Interviewer: The target is a YceH family protein from Thiotrichales: MDSLNSLEDSQKPPFSPEEIRILGCLMEKQLTTPNNYPLTMNSLMLACNQKTSREPLMNLAEGEVGHIVRGLIEFGWTVIQNSGRAQRVEHKASRQLKLNQQQQAILAVLMLRAPQTLNEIRTRTERMADFTEPEAVAETLQSLLQTEPPLAVRLPAGAGRREDRYYHRLGRESLETLMEGGSEQDASGSVPTTTADSSNSRLATLEQRLLELEQRVAELEALLQ

The starting minibinder is: HNLTEKEKKKLLYKALYPYNVVLYYKYQELADMSKSKKKRKYYQEKVQETLEQQDIYYELYMQ

Predicted starting complex, target first:
């Protein structure tokens, strides 16, 4: 019954940073705004690119999100529903990882942010799941450290930090790499820099495509008069 | 030329959807290139607008 062999066979996890962002957003929105879940592709993109509650900030394109979602379908982590007026995306991460609602809330917080202290987790899961007991967040977090395979890791306090921090284990980083980079903010903090030449080339291609589409739209508008 | 008005509108929506997708990519690129917080915010707002238009035209096309 243990899924360790299944993970090696399926090659999921580990997930890319973008896959983690997409799954984390779906898991979060299911709990915070259930009346708007499942998400349209455009709403999922908005959630991934939020300026708050996301670290690092991302600028995923609609095509990128769609491509990643379709890749996740192959291994049973997402489903696209074609009901109503638009395609809607549903996660299956909690089924695949056997999470209850409290575990889902904590894991989503860890998937959407840099490593978190216990107190940060409490604050950030407040609107996602019911943690009425003072110890419930800590106990649920502990359960994620003890899953098979572990879904979270504790990063012990160091000289420059007063509290342990916690992070997910769904990405490609080894345990050793996570432990060595215990100072999350010291590791990077920089936004990736694109080169100006490659950006200008992409802009030129996009402008060419826009001109073609504008001409097509004008032709169709004239047909309708 | 045997197309109904409904079919002609569907063709228009089918063109407006990818038009807004390309605009999304353009504004994303401009936001990524911007060194000014003010300009980046402006382009990110434009990105948001294109996402809303994509939803609208996708739904209209799929009817």

Designer: Every structure and outcome here is a computed prediction, untested by experiment.

Interviewer: In the binder's first helix, L16 touches target V217, while E29 meets target S199, R202 and L203. Is L16→K/E29→R predicted to be deleterious to binding?

Designer: Yes, severely, and no reliable pose emerges. Lysine puts charge against a hydrophobic partner, and arginine may repel target R202, so either could be responsible.

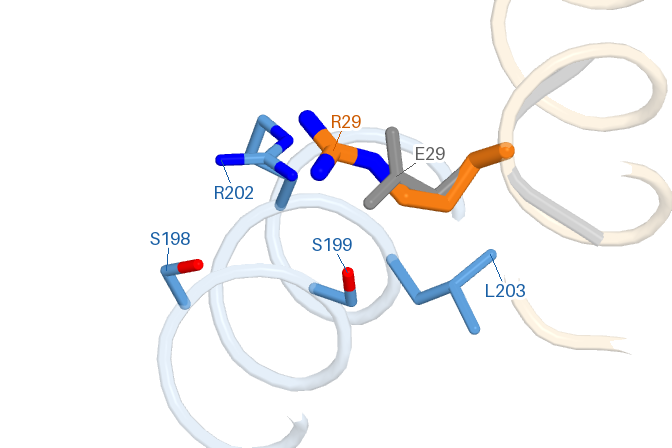
E29→R overlaid on the earlier pose, with the old side chain gray, the new one orange, and target S199, R202 and L203 blue. Only one of the repeated predictions is pictured each time, with dashes for its possible hydrogen bonds; the description keeps to bonds found in a majority of the models.

Interviewer: Binder K8 touches target L223 and L224, L30 touches target L203, and second-helix D55 has no steady partner. True or false: K8→R/L30→Y/D55→H strengthens binding.

Designer: False; predicted binding gets much weaker. Without a trustworthy pose, the cause is unclear. The starting design remains the incumbent.

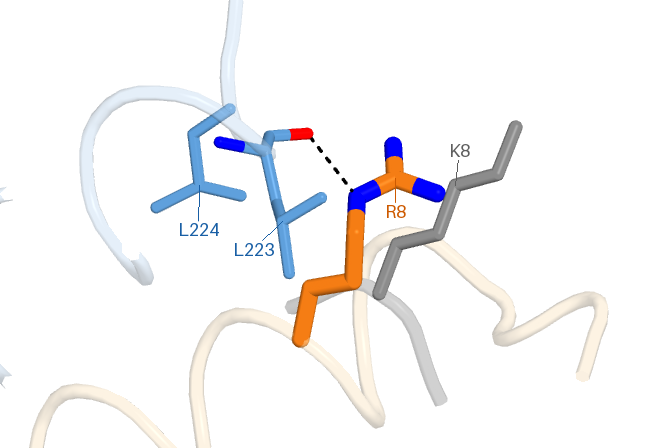
K8→R beside target L223 and L224.

Interviewer: Binder E5 grazes target L224, while Q28 and Q54, one on each helix, lack steady partners. Tell me what E5→S/Q28→D/Q54→M does to affinity.

Designer: It raises predicted affinity greatly, giving a new incumbent. The pose shifts: D28 forms salt bridges with target K29 and R127 and a hydrogen bond with Q50, while M54 rests against target S43 and L46. Binder Y17 and V21 also gain target N42 and L46, respectively. Charge pairing and hydrophobic burial plausibly both help.

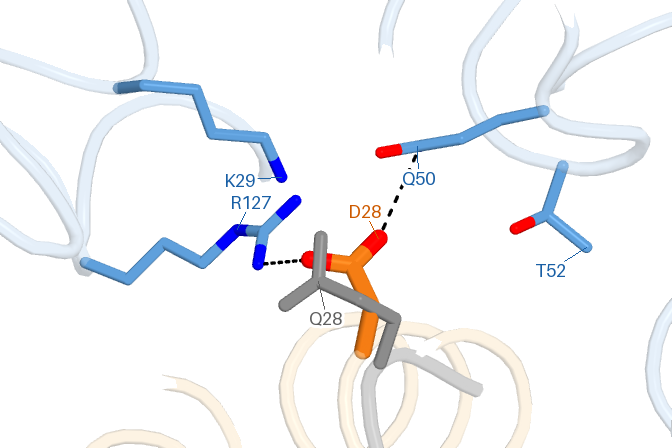
Q28→D near target K29, Q50 and R127, with the old binder overlaid on the new pose.

Interviewer: Binder L16 touches target V217, K26 pairs with target E207, and M54 meets target S43 and L46. Evaluate the effect of L16→F/K26→R/M54→F on affinity.

Designer: Modelled affinity decreases. F16 additionally reaches target L220 and E221, but R26 trades its salt bridge for target L206 and L210, and F54 keeps only target L46. Extra bulk apparently fails to repay the losses.

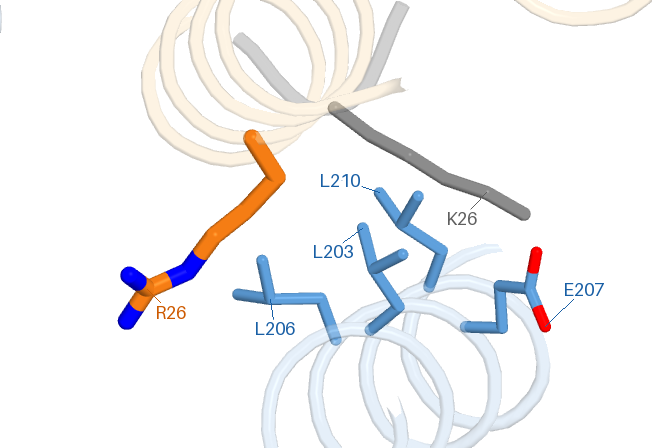
K26→R among target L206, E207 and L210.

Interviewer: Binder E29 meets target T52, S199, R202 and L203; second-helix Q48 meets target T33, N35 and N36. Does E29→A/Q48→H cost us anything in binding?

Designer: No, predicted binding holds about level, and the incumbent stays. A29 keeps only target T52, while H48 touches target N35 and hydrogen-bonds to N36. The salt bridge to target R202 may be dispensable, unless histidine compensates.

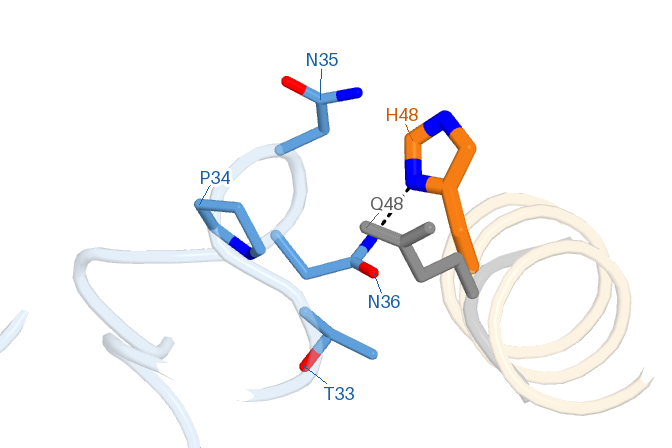
Q48→H beside target T33, N35 and N36.

Interviewer: Binder S5 grazes target L224, and second-helix R40 pairs with target E126 and touches R127. Is S5→E/R40→Y deleterious to binding?

Designer: No, it is predicted to be advantageous and becomes the incumbent. The restored E5 still only grazes target L224. Y40 lies against target R127, and binder E29 gains a hydrogen bond to target T52. An aromatic ring may suit that arginine better than another positive charge does, though neither substitution is tested alone.

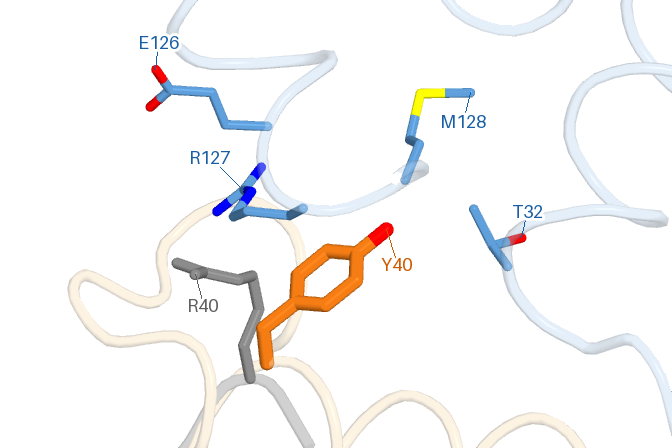
R40→Y beside target E126 and R127.

Interviewer: First-helix Y19 lies against target L210, L213 and E214. On the second helix, Q44 grazes target T32 and T33, and Y58 touches target N42 and hydrogen-bonds to E62. True or false: Y19→K/Q44→T/Y58→L strengthens binding.

Designer: False; computed binding gets far weaker. K19 keeps the same neighbours and T44 touches target T33, but L58 loses the hydrogen bond. That loss may matter, as may placing charge beside leucines.

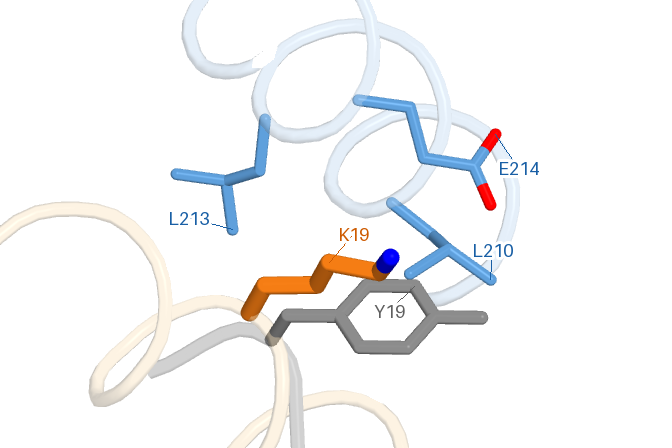
Y19→K against target L210, L213 and E214.

Interviewer: Binder Y25 hydrogen-bonds to target L46's backbone, Y40 touches target R127, and Y58 bonds to target E62. Tell me what Y25→F/Y40→N/Y58→H does to affinity.

Designer: It lowers predicted affinity. F25 retains target Q50 and L206, and H58 retains target N42, but both hydrogen bonds vanish, and N40 scarcely reaches the target. The tyrosines' hydroxyls and reach probably count.

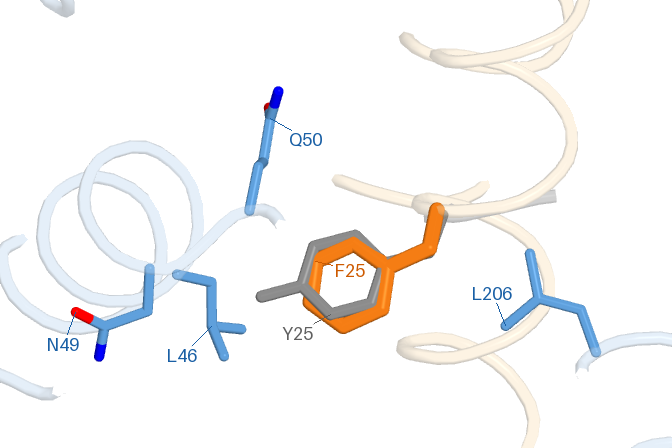
Y25→F among target L46, Q50 and L206.

Interviewer: Binder Y24 touches target L46 and bonds to Q50, loop residue S34 bonds through its backbone to target R127, and second-helix E52 grazes target N36. Evaluate Y24→Q/S34→D/E52→S.

Designer: Expected affinity decreases sharply. The pose shifts, Q24 only brushes target K29 and Q50, D34 has no steady partner, and S52 stays marginal. Losing the ring against target L46 may unseat the binder.

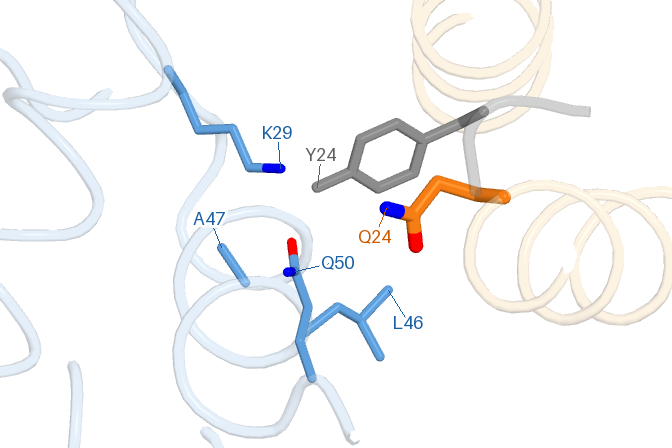
Y24→Q near target K29, L46 and Q50.

Interviewer: Binder E29 bonds to target T52, S199 and R202, D32 to target S53 and R127, and S34 to that same arginine. Does E29→L/D32→E/S34→Y cost us anything?

Designer: Yes, predicted binding weakens. L29 touches target R202 and L203, while E32 and Y34 lack steady contacts. Since alanine at 29 is tolerated in an earlier variant, I suspect the losses around target R127.

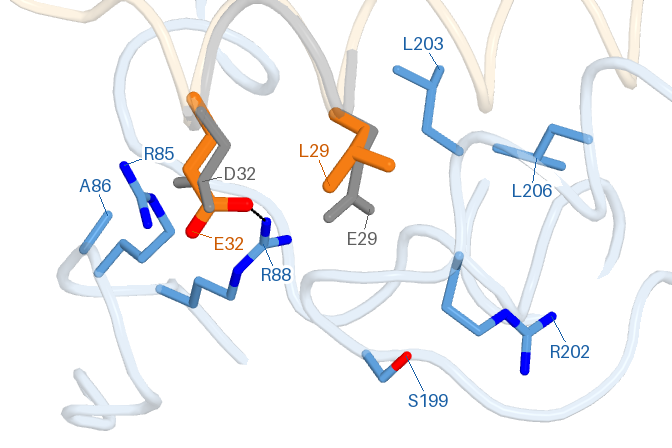
E29→L/D32→E with target R85, R88, R202 and L203, the old binder overlaid on the new pose.

Interviewer: Binder L23 touches target L210, S34 bonds to target R127, and Y58 meets target N42 and E62. Is L23→F/S34→Y/Y58→F deleterious?

Designer: Yes, strongly so in the prediction. In a shifted pose, F23 spreads across target L210, L213, E214 and V217, Y34 moves to target L203 and E207, and F58 disengages. The larger side chains may gain contacts at the expense of the overall fit.

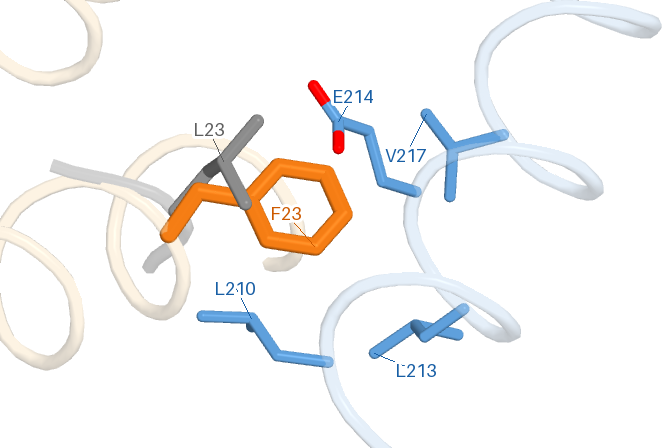
L23→F near target L210, L213, E214 and V217, with the old binder overlaid on the new pose.

Interviewer: Binder D28 bonds to target K29 and Q50, Y40 touches target R127, and M54 meets target S43 and L46. True or false: D28→S/Y40→R/M54→Q strengthens binding.

Designer: False; modelled binding gets much weaker. The pose moves, S28 merely brushes target N36, Q54 grazes target T33, and R40 has no steady partner. This probably dismantles the anchors gained earlier.

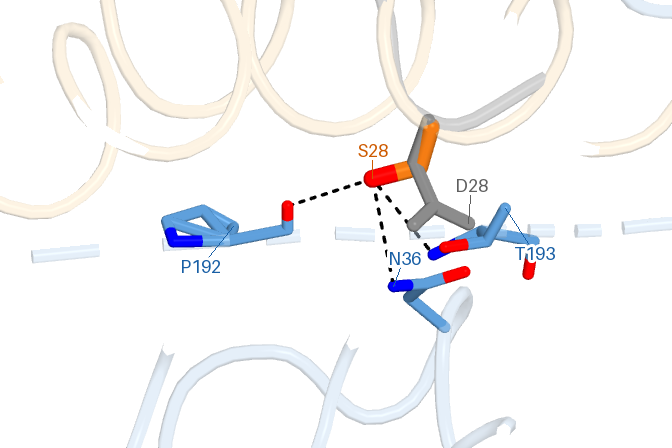
D28→S near target N36, P192 and T193, with the old binder overlaid on the new pose.

Interviewer: First-helix L12 nestles among target V217, L220, E221 and L224. Binder S34 bonds to target R127, and D55 to target T40, S43 and R88. Tell me what L12→H/S34→Q/D55→H does to affinity.

Designer: It lowers predicted affinity greatly. H12 hydrogen-bonds to target E221 but loses V217, Q34 keeps the backbone bond, and H55 loses its salt bridge and hydrogen bonds. A polar ring among leucines and the missing carboxylate are both plausible causes.

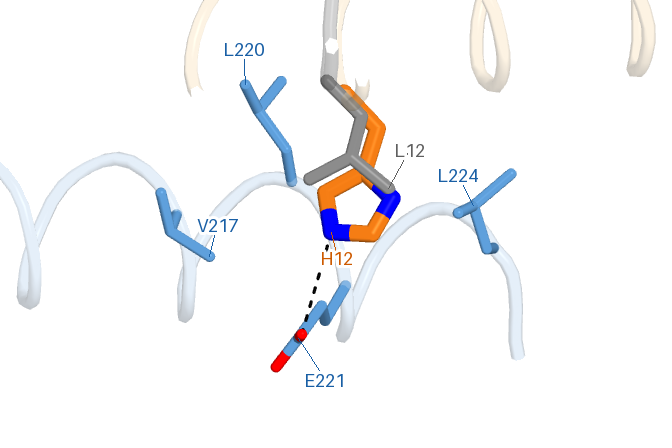
L12→H among target V217, L220, E221 and L224.

Interviewer: The incumbent has D28 on target K29 and Q50, Y40 on target R127, and M54 on target S43 and L46. Evaluate D28→N/Y40→R/M54→Q.

Designer: Computed affinity decreases. In a shifted pose, N28 touches target N36 and bonds to S43, while R40 and Q54 make little contact. The drop is milder than with serine at 28, the only difference between those variants, perhaps because asparagine finds replacement partners.

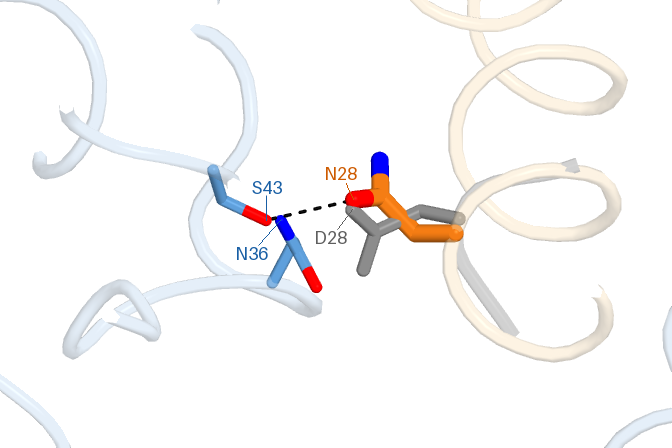
D28→N near target N36 and S43, with the old binder overlaid on the new pose.

Interviewer: Binder Y19 covers target L210, L213 and E214, and L23 also touches target L210. Does Y19→K/L23→K cost us anything?

Designer: Yes, some predicted binding is lost. K19 lets go of target L210, though K23 retains it, and binder K8 and K9 lose contacts at the target's end. This leucine-rich stretch probably disfavors charged partners.

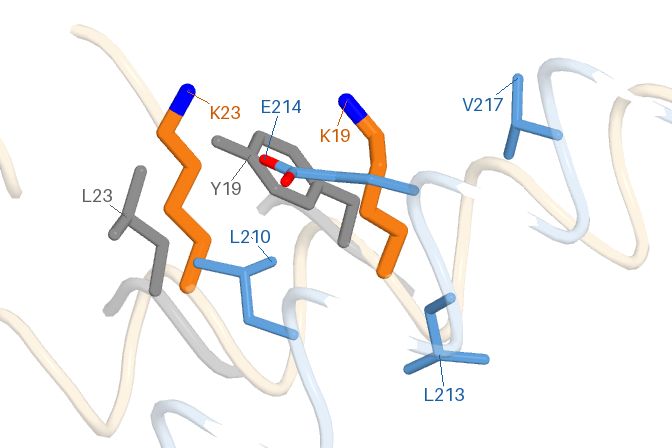
Y19→K/L23→K against target L210, L213 and E214.

Interviewer: Binder V21 touches target L46, K26 touches target L206 and pairs with E207, and second-helix I56 grazes target R85. Is V21→I/K26→M/I56→V deleterious?

Designer: Yes, predicted binding falls steeply. I21 keeps target L46, V56 has no steady partner, and M26 lies against target L206, R209 and L210. As with arginine at 26, the salt bridge disappears, suggesting that it helps align the helix.

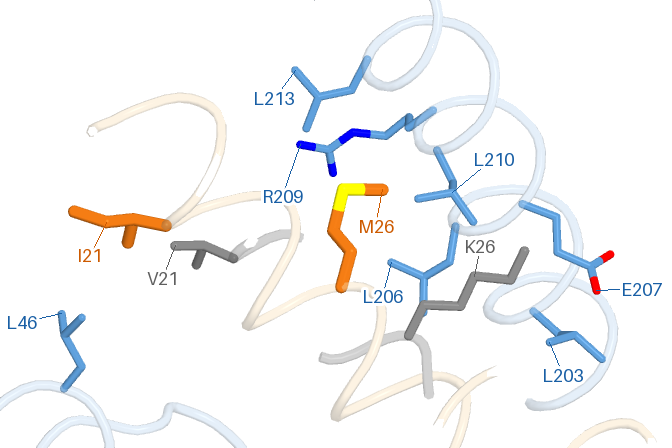
V21→I/K26→M with target L46, L206, E207, R209 and L210.

Interviewer: Binder L12 sits among target V217, L220, E221 and L224, while E29 and D55 pair with target R202 and R88, respectively. True or false: L12→A/E29→R/D55→S strengthens binding.

Designer: False; expected binding gets weaker. A12 only brushes target L224, R29 bonds to target T52 but brings like charge near R202, and S55 keeps only target S43. Lost packing and poorer charge matching probably contribute.

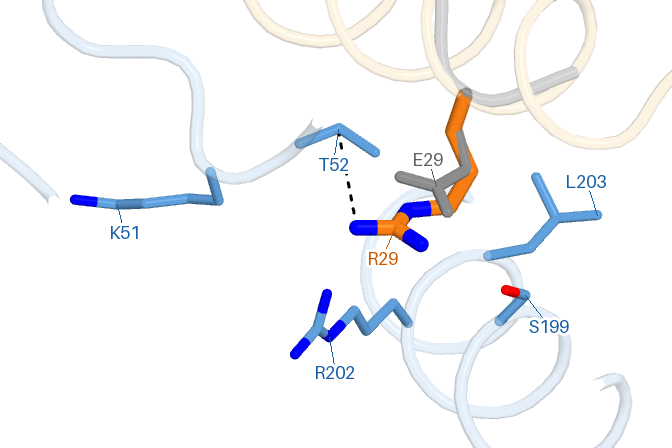
E29→R near target T52, R202 and L203.

Interviewer: Which design is best overall?

Designer: The incumbent from the sixth variant, carrying Q28→D/R40→Y/Q54→M relative to the start. It is predicted to bind far better than the starting design, with a confidently modelled interface.

Its sequence is: HNLTEKEKKKLLYKALYPYNVVLYYKYDELADMSKSKKKYKYYQEKVQETLEQMDIYYELYMQ

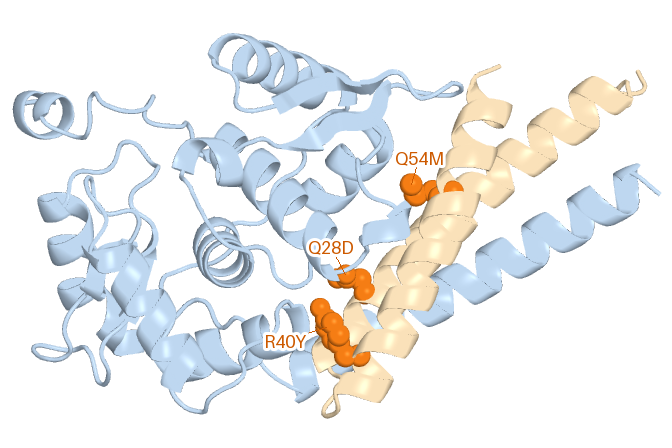
The final complex, with the target pale blue, the binder pale orange, and side chains that differ from the start as orange spheres.

Interviewer: What does this target want from a binder?

Designer: The predictions favor a hydrophobic face along the target's last helix, from L203 to L224, supplied by binder L12, L16, Y19, V22 and L23, with K26 pairing with target E207.

They also favor engaging the rest of the target. That means acids at binder 28, 32 and 55 for target K29, R127 and R88, methionine at 54 against target L46, and tyrosine at 40 against target R127. Tyrosines at binder 24, 25 and 58 combine packing with hydrogen bonds.

Variants fare worse when they put lysine on the hydrophobic face, remove those acids or hydroxyls, or place arginine near target R202, and extra bulk is no dependable gain. Because the substitutions come in groups, these preferences at individual positions remain inferences.